Engineer: The target is a DUF4383 domain-containing protein from the Terrabacteria group.

Target sequence: MHLPGSEQTARRFALLNVLIGITGFTGPAVTGNRDGVVNIRTGKLFGVFGMNWAHASLHLGFGLLGLTRFARPPTRYMRLTAGLFGALTAAYAWMFRGRPGVHMMMGMAVNRPANLVHLTWAALGLLYGLRRTDRIGAGRAAAGRSLRDAAG

Starting minibinder: MIRRLIRAWLRILLPAAKEELEYDEQQREYLKHHPDDQEEYEYVTQTVPGAKKFISFMESIFRAL

Computed backbone of the complex, before any changes:
Amino acid sequence: MHLPGSEQTARRFALLNVLIGITGFTGPAVTGNRDGVVNIRTGKLFGVFGMNWAHASLHLGFGLLGLTRFARPPTRYMRLTAGLFGALTAAYAWMFRGRPGVHMMMGMAVNRPANLVHLTWAALGLLYGLRRTDRIGAGRAAAGRSLRDAAG
Amino acid sequence: MIRRLIRAWLRILLPAAKEELEYDEQQREYLKHHPDDQEEYEYVTQTVPGAKKFISFMESIFRAL
């Protein structure tokens, strides 16, 4: 018996992060963009989610990482997702305590809707990062023998 | 179950987005009366229609669930 969707889930998250990053750099998608075709300065993705170059870079970079061998096995990438976005969620909550508006967190433009996405990423990262892995994936030699898969 | 999870998520997202919109509308009104911040006024004024469209779209999804 196997647990479906672990590798597919990690790939989907990696691709979603890449898309968020690309879209966050896309000037027309970022309301308030003052930089033309490539968004650099603070604006709001789709008018709602705080976004600037640093925030878009985080999603693009982490998404691209998820498409490489360094993010194998899939539960490792999902645990990294939980850790990164969990820390971002907690840091935002601690620093800004729900105050409205777009805030700068470590150079990234973040607001409450954006932080909700980070919380969602963290929760799903925990769910899929702590799942028991599918043993039928025995061809994944490095990942299948590591402590990273012991969560199953 | 997916339908319920999405509905629950939107019950948190929509109020947060609406509060950010209200904040932007308040800032727009404030900046309207402080002309030496015209660049910021234009920025905030541009974000309000986008936020309204997004919230309306997500509300229609929420009602369909």

Analyst: All structures and binding effects discussed here are computed, not measured.

Engineer: The first design changes the binder with valine in place of Leu13, methionine in place of Glu39 and histidine in place of Phe54. What did those residues touch, and what happens?

Analyst: Leu13 rests against target Phe49, Pro113 and Leu116, Glu39 grazes target Arg34 and Arg41, and Phe54 covers target Phe46, Val48 and Phe49. The design scores below the start, which remains the reference, and has no reliable placement. Weaker hydrophobic packing may be responsible.

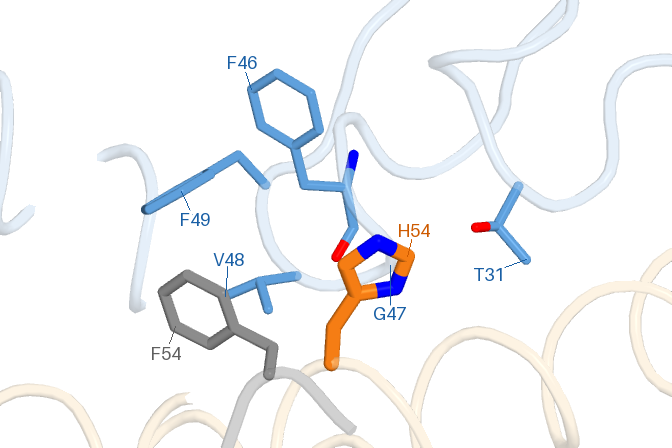
Histidine in place of Phe54 near target Phe46, Val48 and Phe49, with the old side chain gray, the new orange and the target blue. Here and below, any dashes link polar atoms that lie close in one sampled model; the discussion ignores those that don't recur across predictions.

Engineer: What about isoleucine in place of both Leu13 and Tyr23, with arginine in place of Glu20?

Analyst: Glu20 forms a salt bridge with target Arg112 and hydrogen-bonds to the target's Gly101 backbone, while Tyr23 lies against target Pro100 and Gly101. This design ranks lower, its position uncertain. Arg20 might repel target Arg112, though that substitution isn't isolated.

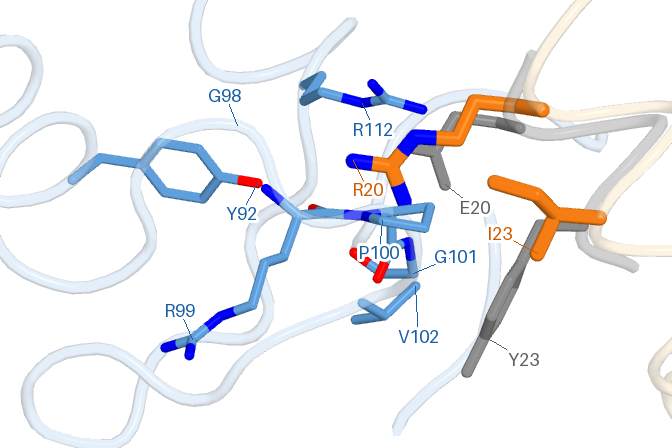
Arginine and isoleucine in place of Glu20 and Tyr23, overlaid on the earlier pose near target Pro100, Gly101 and Arg112.

Engineer: And only isoleucine in place of Phe54, on the target's hydrophobic patch?

Analyst: It underperforms in silico, without a dependable pose. Hydrophobicity alone seems insufficient; the broad, flat ring may matter.

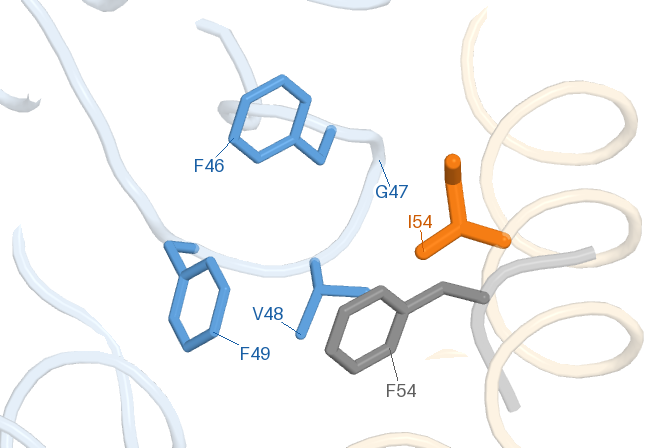
Isoleucine in place of Phe54 beside target Phe46, Val48 and Phe49.

Engineer: Next come isoleucine in place of Glu19, serine in place of Asp24 and tryptophan in place of Tyr43.

Analyst: Glu19 and Asp24 pair with target Arg112 and Lys44 respectively, and Tyr43 sits against target Gly32 and Gly43. The combination is predicted to be harmful and leaves the docking unclear. Losing two salt bridges could explain that, as could the larger ring.

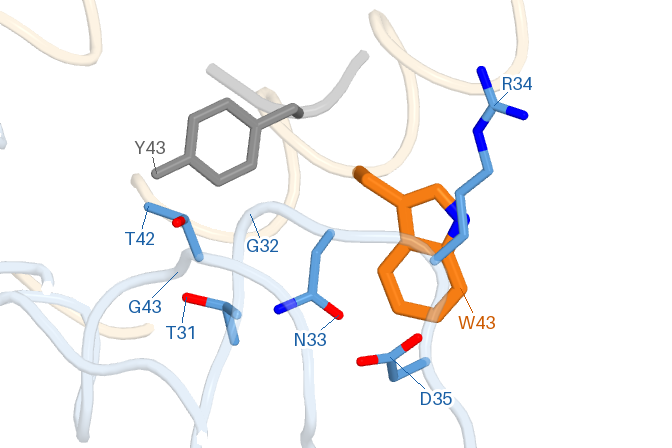
Tryptophan in place of Tyr43 near target Gly32 and Gly43.

Engineer: How does glutamate fare in place of Ala17, which just brushes target Val48 and Pro113?

Analyst: It scores far below the reference, with no convincing pose. A long, charged side chain probably fits poorly in this tight, nonpolar space.

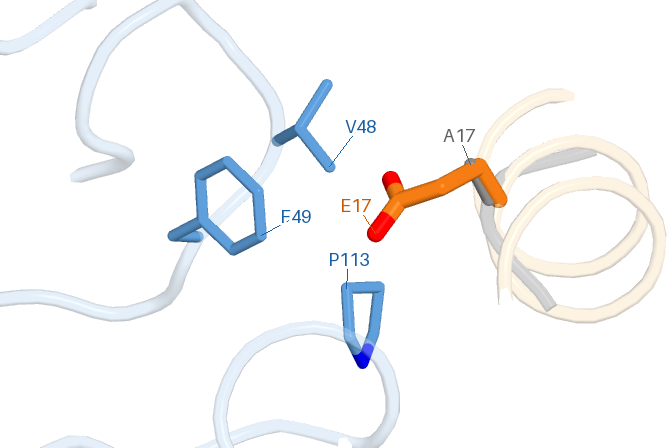
Glutamate in place of Ala17, overlaid on the earlier pose near target Val48 and Pro113.

Engineer: And tyrosine in place of Gln46, which lightly touches target Thr31 and Gly32?

Analyst: It is predicted to be harmless but no improvement, so the reference stays. The ring only skims target Asn33, and binder Ala51 gains contact with target Gly47. This position seems peripheral.

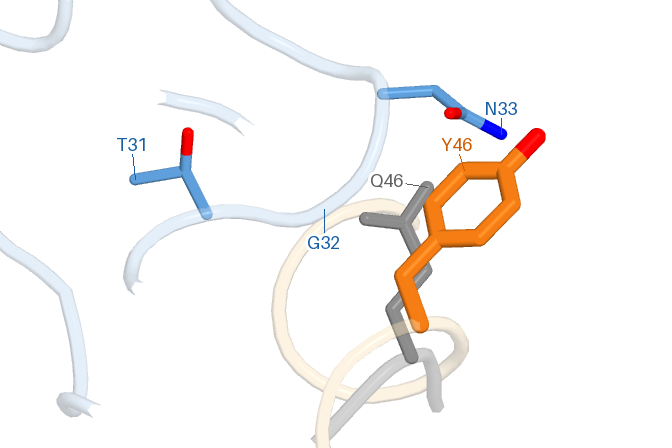
Tyrosine in place of Gln46 near target Thr31, Gly32 and Asn33.

Engineer: Take methionine in place of Glu20, glutamate in place of Tyr23 and phenylalanine in place of Glu39. The first two meet the target's Pro100–Gly101 loop, and the third is near target Arg34.

Analyst: That ranks much lower, and no trustworthy pose emerges. Removing both the acid and the ring that hold this loop is a plausible cause.

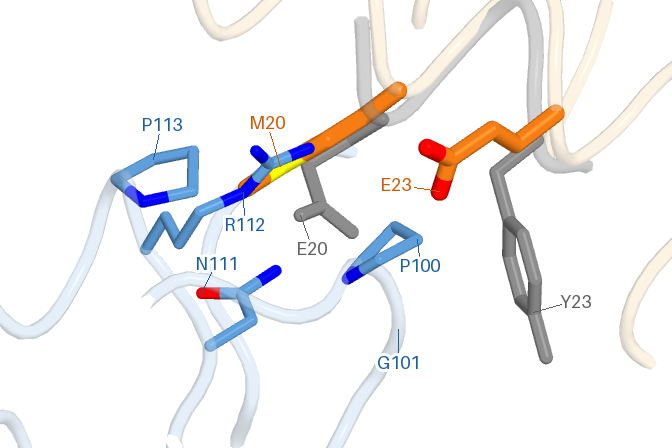
Methionine and glutamate in place of Glu20 and Tyr23, overlaid on the earlier pose near target Pro100, Gly101 and Arg112.

Engineer: What about alanine in place of Gly50, which grazes target Phe46 and Gly47?

Analyst: It outperforms the reference in silico by a wide margin and replaces it. Ala50 also brushes target Thr31, which now meets binder Tyr43 instead of Thr47. Binder Glu20 and Glu42 gain salt bridges to target Lys44 and Arg34 respectively. The methyl group may steady the binder's second helix and fill a small gap.

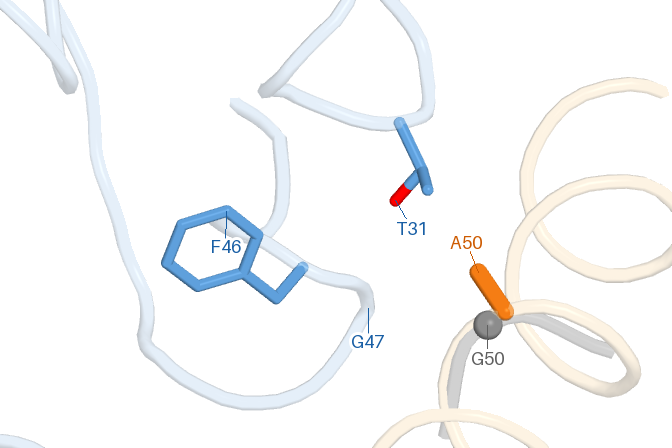
Alanine in place of Gly50 beside target Thr31, Phe46 and Gly47.

Engineer: Now isoleucine in place of Glu20, which links target Lys44, Arg112 and the Gly101 backbone.

Analyst: This is predicted to be very harmful, and the pose becomes unreliable. Isoleucine's side chain cannot form salt bridges or hydrogen bonds, so this site probably needs a polar partner.

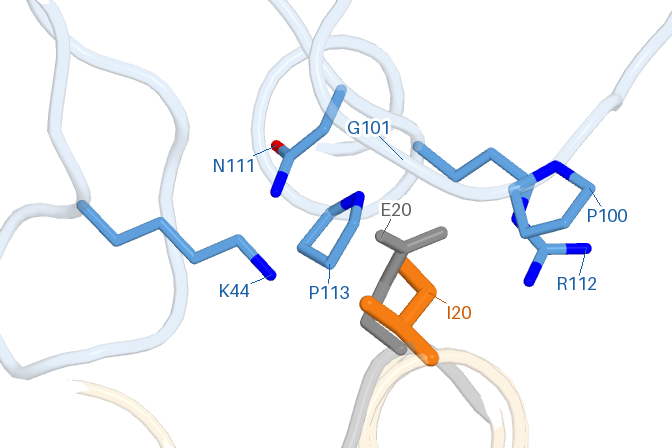
Isoleucine in place of Glu20, overlaid on the earlier pose near target Lys44, Gly101 and Arg112.

Engineer: Consider leucine in place of Tyr43, tryptophan in place of Ala50 and threonine in place of Ala51.

Analyst: Tyr43 spans target Thr31, Gly32 and Gly43, and both alanines skim target Phe46 and Gly47. The design scores well below the reference. Leu43 keeps only target Gly32, Trp50 leans on target Thr31, and Thr51 hydrogen-bonds to the target's Gly47 backbone. Binder Leu13 and Phe54 lose target Phe49 and Phe46 respectively, perhaps because tryptophan props the helix away.

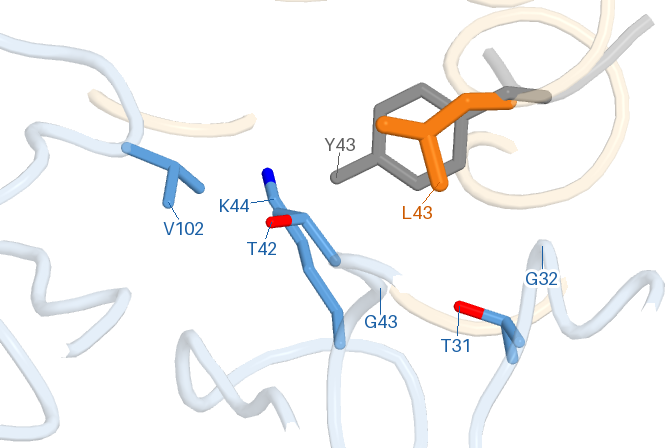
Leucine in place of Tyr43 near target Thr31, Gly32 and Gly43.

Engineer: What of aspartate in place of both Glu19 and Glu20, with methionine in place of Ala51? Both acids pair with target Arg112, and the alanine grazes target Val48.

Analyst: It ranks about level and isn't carried forward. Asp19 keeps its salt bridge. Asp20 gives up target Arg112 but retains Lys44 and Gly101 and hydrogen-bonds to Asn111. Met51 reaches target Lys44 and Val48. Gains and losses may cancel.

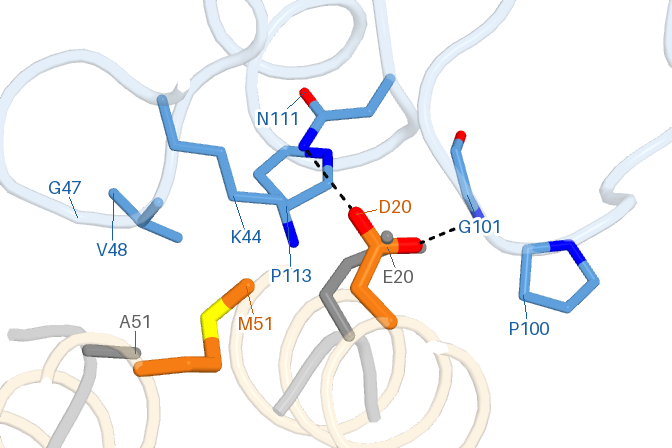
Aspartate and methionine in place of Glu20 and Ala51 near target Lys44, Val48, Gly101 and Asn111.

Engineer: Then phenylalanine in place of Ile12, histidine in place of Tyr23 and tyrosine in place of Phe54?

Analyst: Ile12 contacts target Leu116, Tyr23 the target's Pro100 loop, and Phe54 its hydrophobic patch. The design underperforms badly in silico. Phe12 and His23 keep those partners, but Tyr54 retains only target Phe46, and binder Glu20 loses target Arg112. The added hydroxyl may suit the patch poorly, though it can't be singled out.

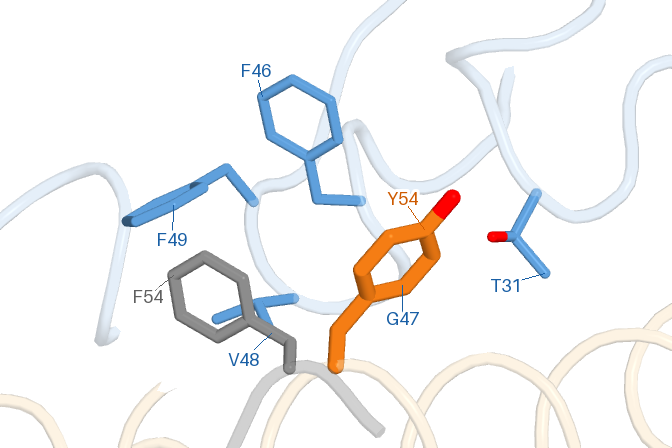
Tyrosine in place of Phe54 beside target Phe46, Val48 and Phe49.

Engineer: Next are tyrosine in place of Leu13, alanine in place of Pro15 and glycine in place of Ala50.

Analyst: Leu13 touches target Phe49 and Pro113, Pro15 has no lasting contact, and Ala50 brushes target Thr31, Phe46 and Gly47. This ranks far lower. Tyr13 shifts to target Leu116, Val117 and Thr120, forming hydrogen bonds, while Ala15 stays clear. The salt bridges that arrived with Ala50 disappear, so reverting to glycine probably contributes.

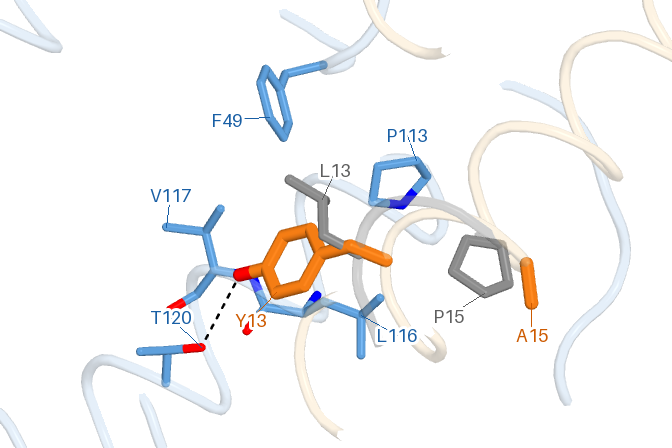
Tyrosine and alanine in place of Leu13 and Pro15, with target Phe49, Leu116, Val117 and Thr120.

Engineer: And leucine in place of Ala16, which only grazes target Pro113?

Analyst: It is predicted to be helpful and becomes the reference. Leu16 nestles against target Arg112 and Leu116, and binder Glu39 gains a salt bridge to target Arg34. Leucine likely fills space that alanine leaves empty.

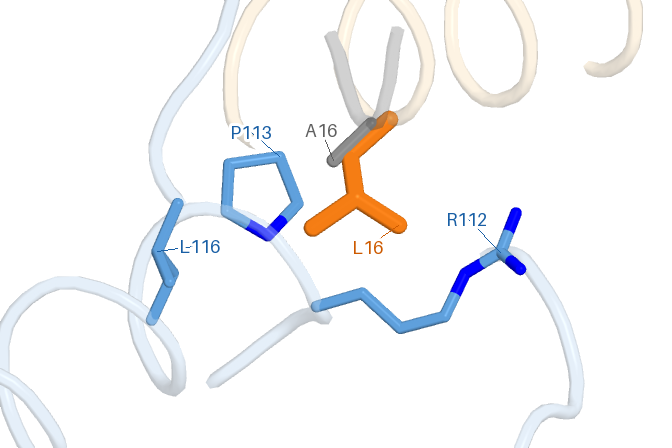
Leucine in place of Ala16 beside target Arg112, Pro113 and Leu116.

Engineer: How about phenylalanine in place of both Leu13 and Tyr23, with glycine in place of Pro35?

Analyst: Leu13 meets target Phe49, Pro113 and Leu116, Tyr23 meets target Pro100 and Gly101, and Pro35, in a binder loop, has no stable contact. The design scores about the same, so the reference holds. Phe13 trades target Pro113 for Val48, and Gly35 stays clear. Phe23 keeps both partners, suggesting the hydroxyl is dispensable.

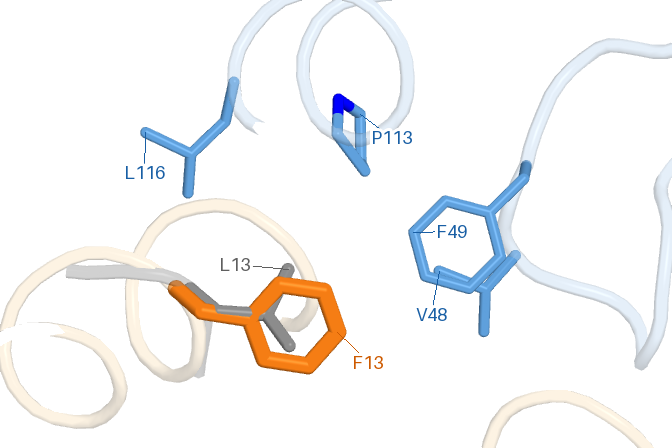
Phenylalanine in place of Leu13 near target Val48, Phe49 and Leu116.

Engineer: And aspartate in place of Glu20, phenylalanine in place of Tyr23 and leucine in place of Ala51?

Analyst: Glu20 bridges target Lys44 and Arg112, Tyr23 covers the target's Pro100 loop, and Ala51 skims target Phe46, Gly47 and Val48. The design scores above the reference and replaces it. Asp20 loses both salt bridges but hydrogen-bonds to target Gly101 and Asn111. Phe23 keeps the loop, and Leu51 settles against target Val48, although binder Leu13 and Phe54 lose some hydrophobic contact. Leu51 may supply the gain, but no design isolates it.

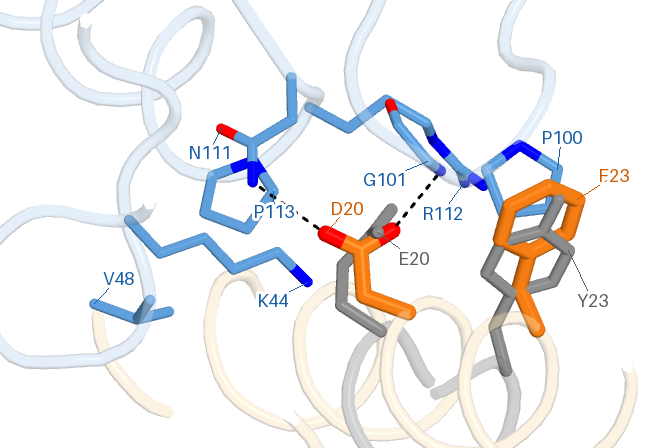
Aspartate and phenylalanine in place of Glu20 and Tyr23 near target Pro100, Gly101 and Asn111.

Engineer: Which design is best overall?

Analyst: That last one, carrying Leu16, Asp20, Phe23, Ala50 and Leu51. It ranks far higher than the start, with a confidently predicted interface.

Final sequence: MIRRLIRAWLRILLPLAKEDLEFDEQQREYLKHHPDDQEEYEYVTQTVPALKKFISFMESIFRAL

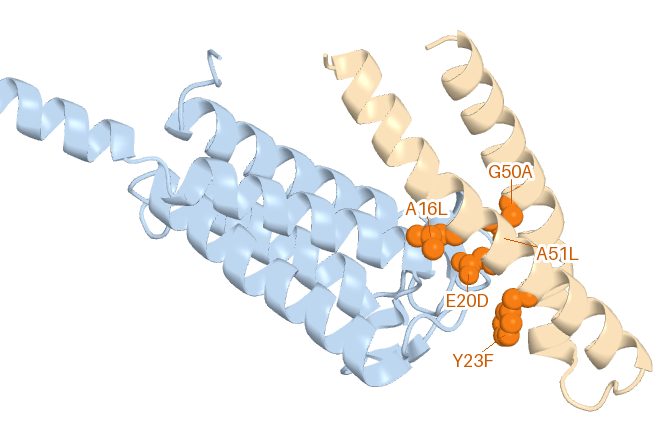
The final complex, with the target pale blue, the binder pale orange and side chains differing from the start as orange spheres.

Engineer: So what does this target want from a binder?

Analyst: On the binder's first helix, the predictions favor hydrophobic Trp9, Ile12, Leu13 and Leu16 along the target helix from Arg112 to Thr120. Acids at binder positions 19 and 24 pair with target Arg112 and Lys44. Position 20 suits an acid that hydrogen-bonds to target Gly101, and position 23 tyrosine or phenylalanine against target Pro100.

On the second helix, they favor Tyr43 over target Gly32 and Gly43, Thr47 and a small Ala50 by target Thr31, and Leu51 and Phe54 against target Val48.

They argue against glutamate at binder position 17, a hydrophobic residue at 20, replacing Phe54, and glycine at 50. Tryptophan at 50 is also suspect, though it appears only alongside other substitutions.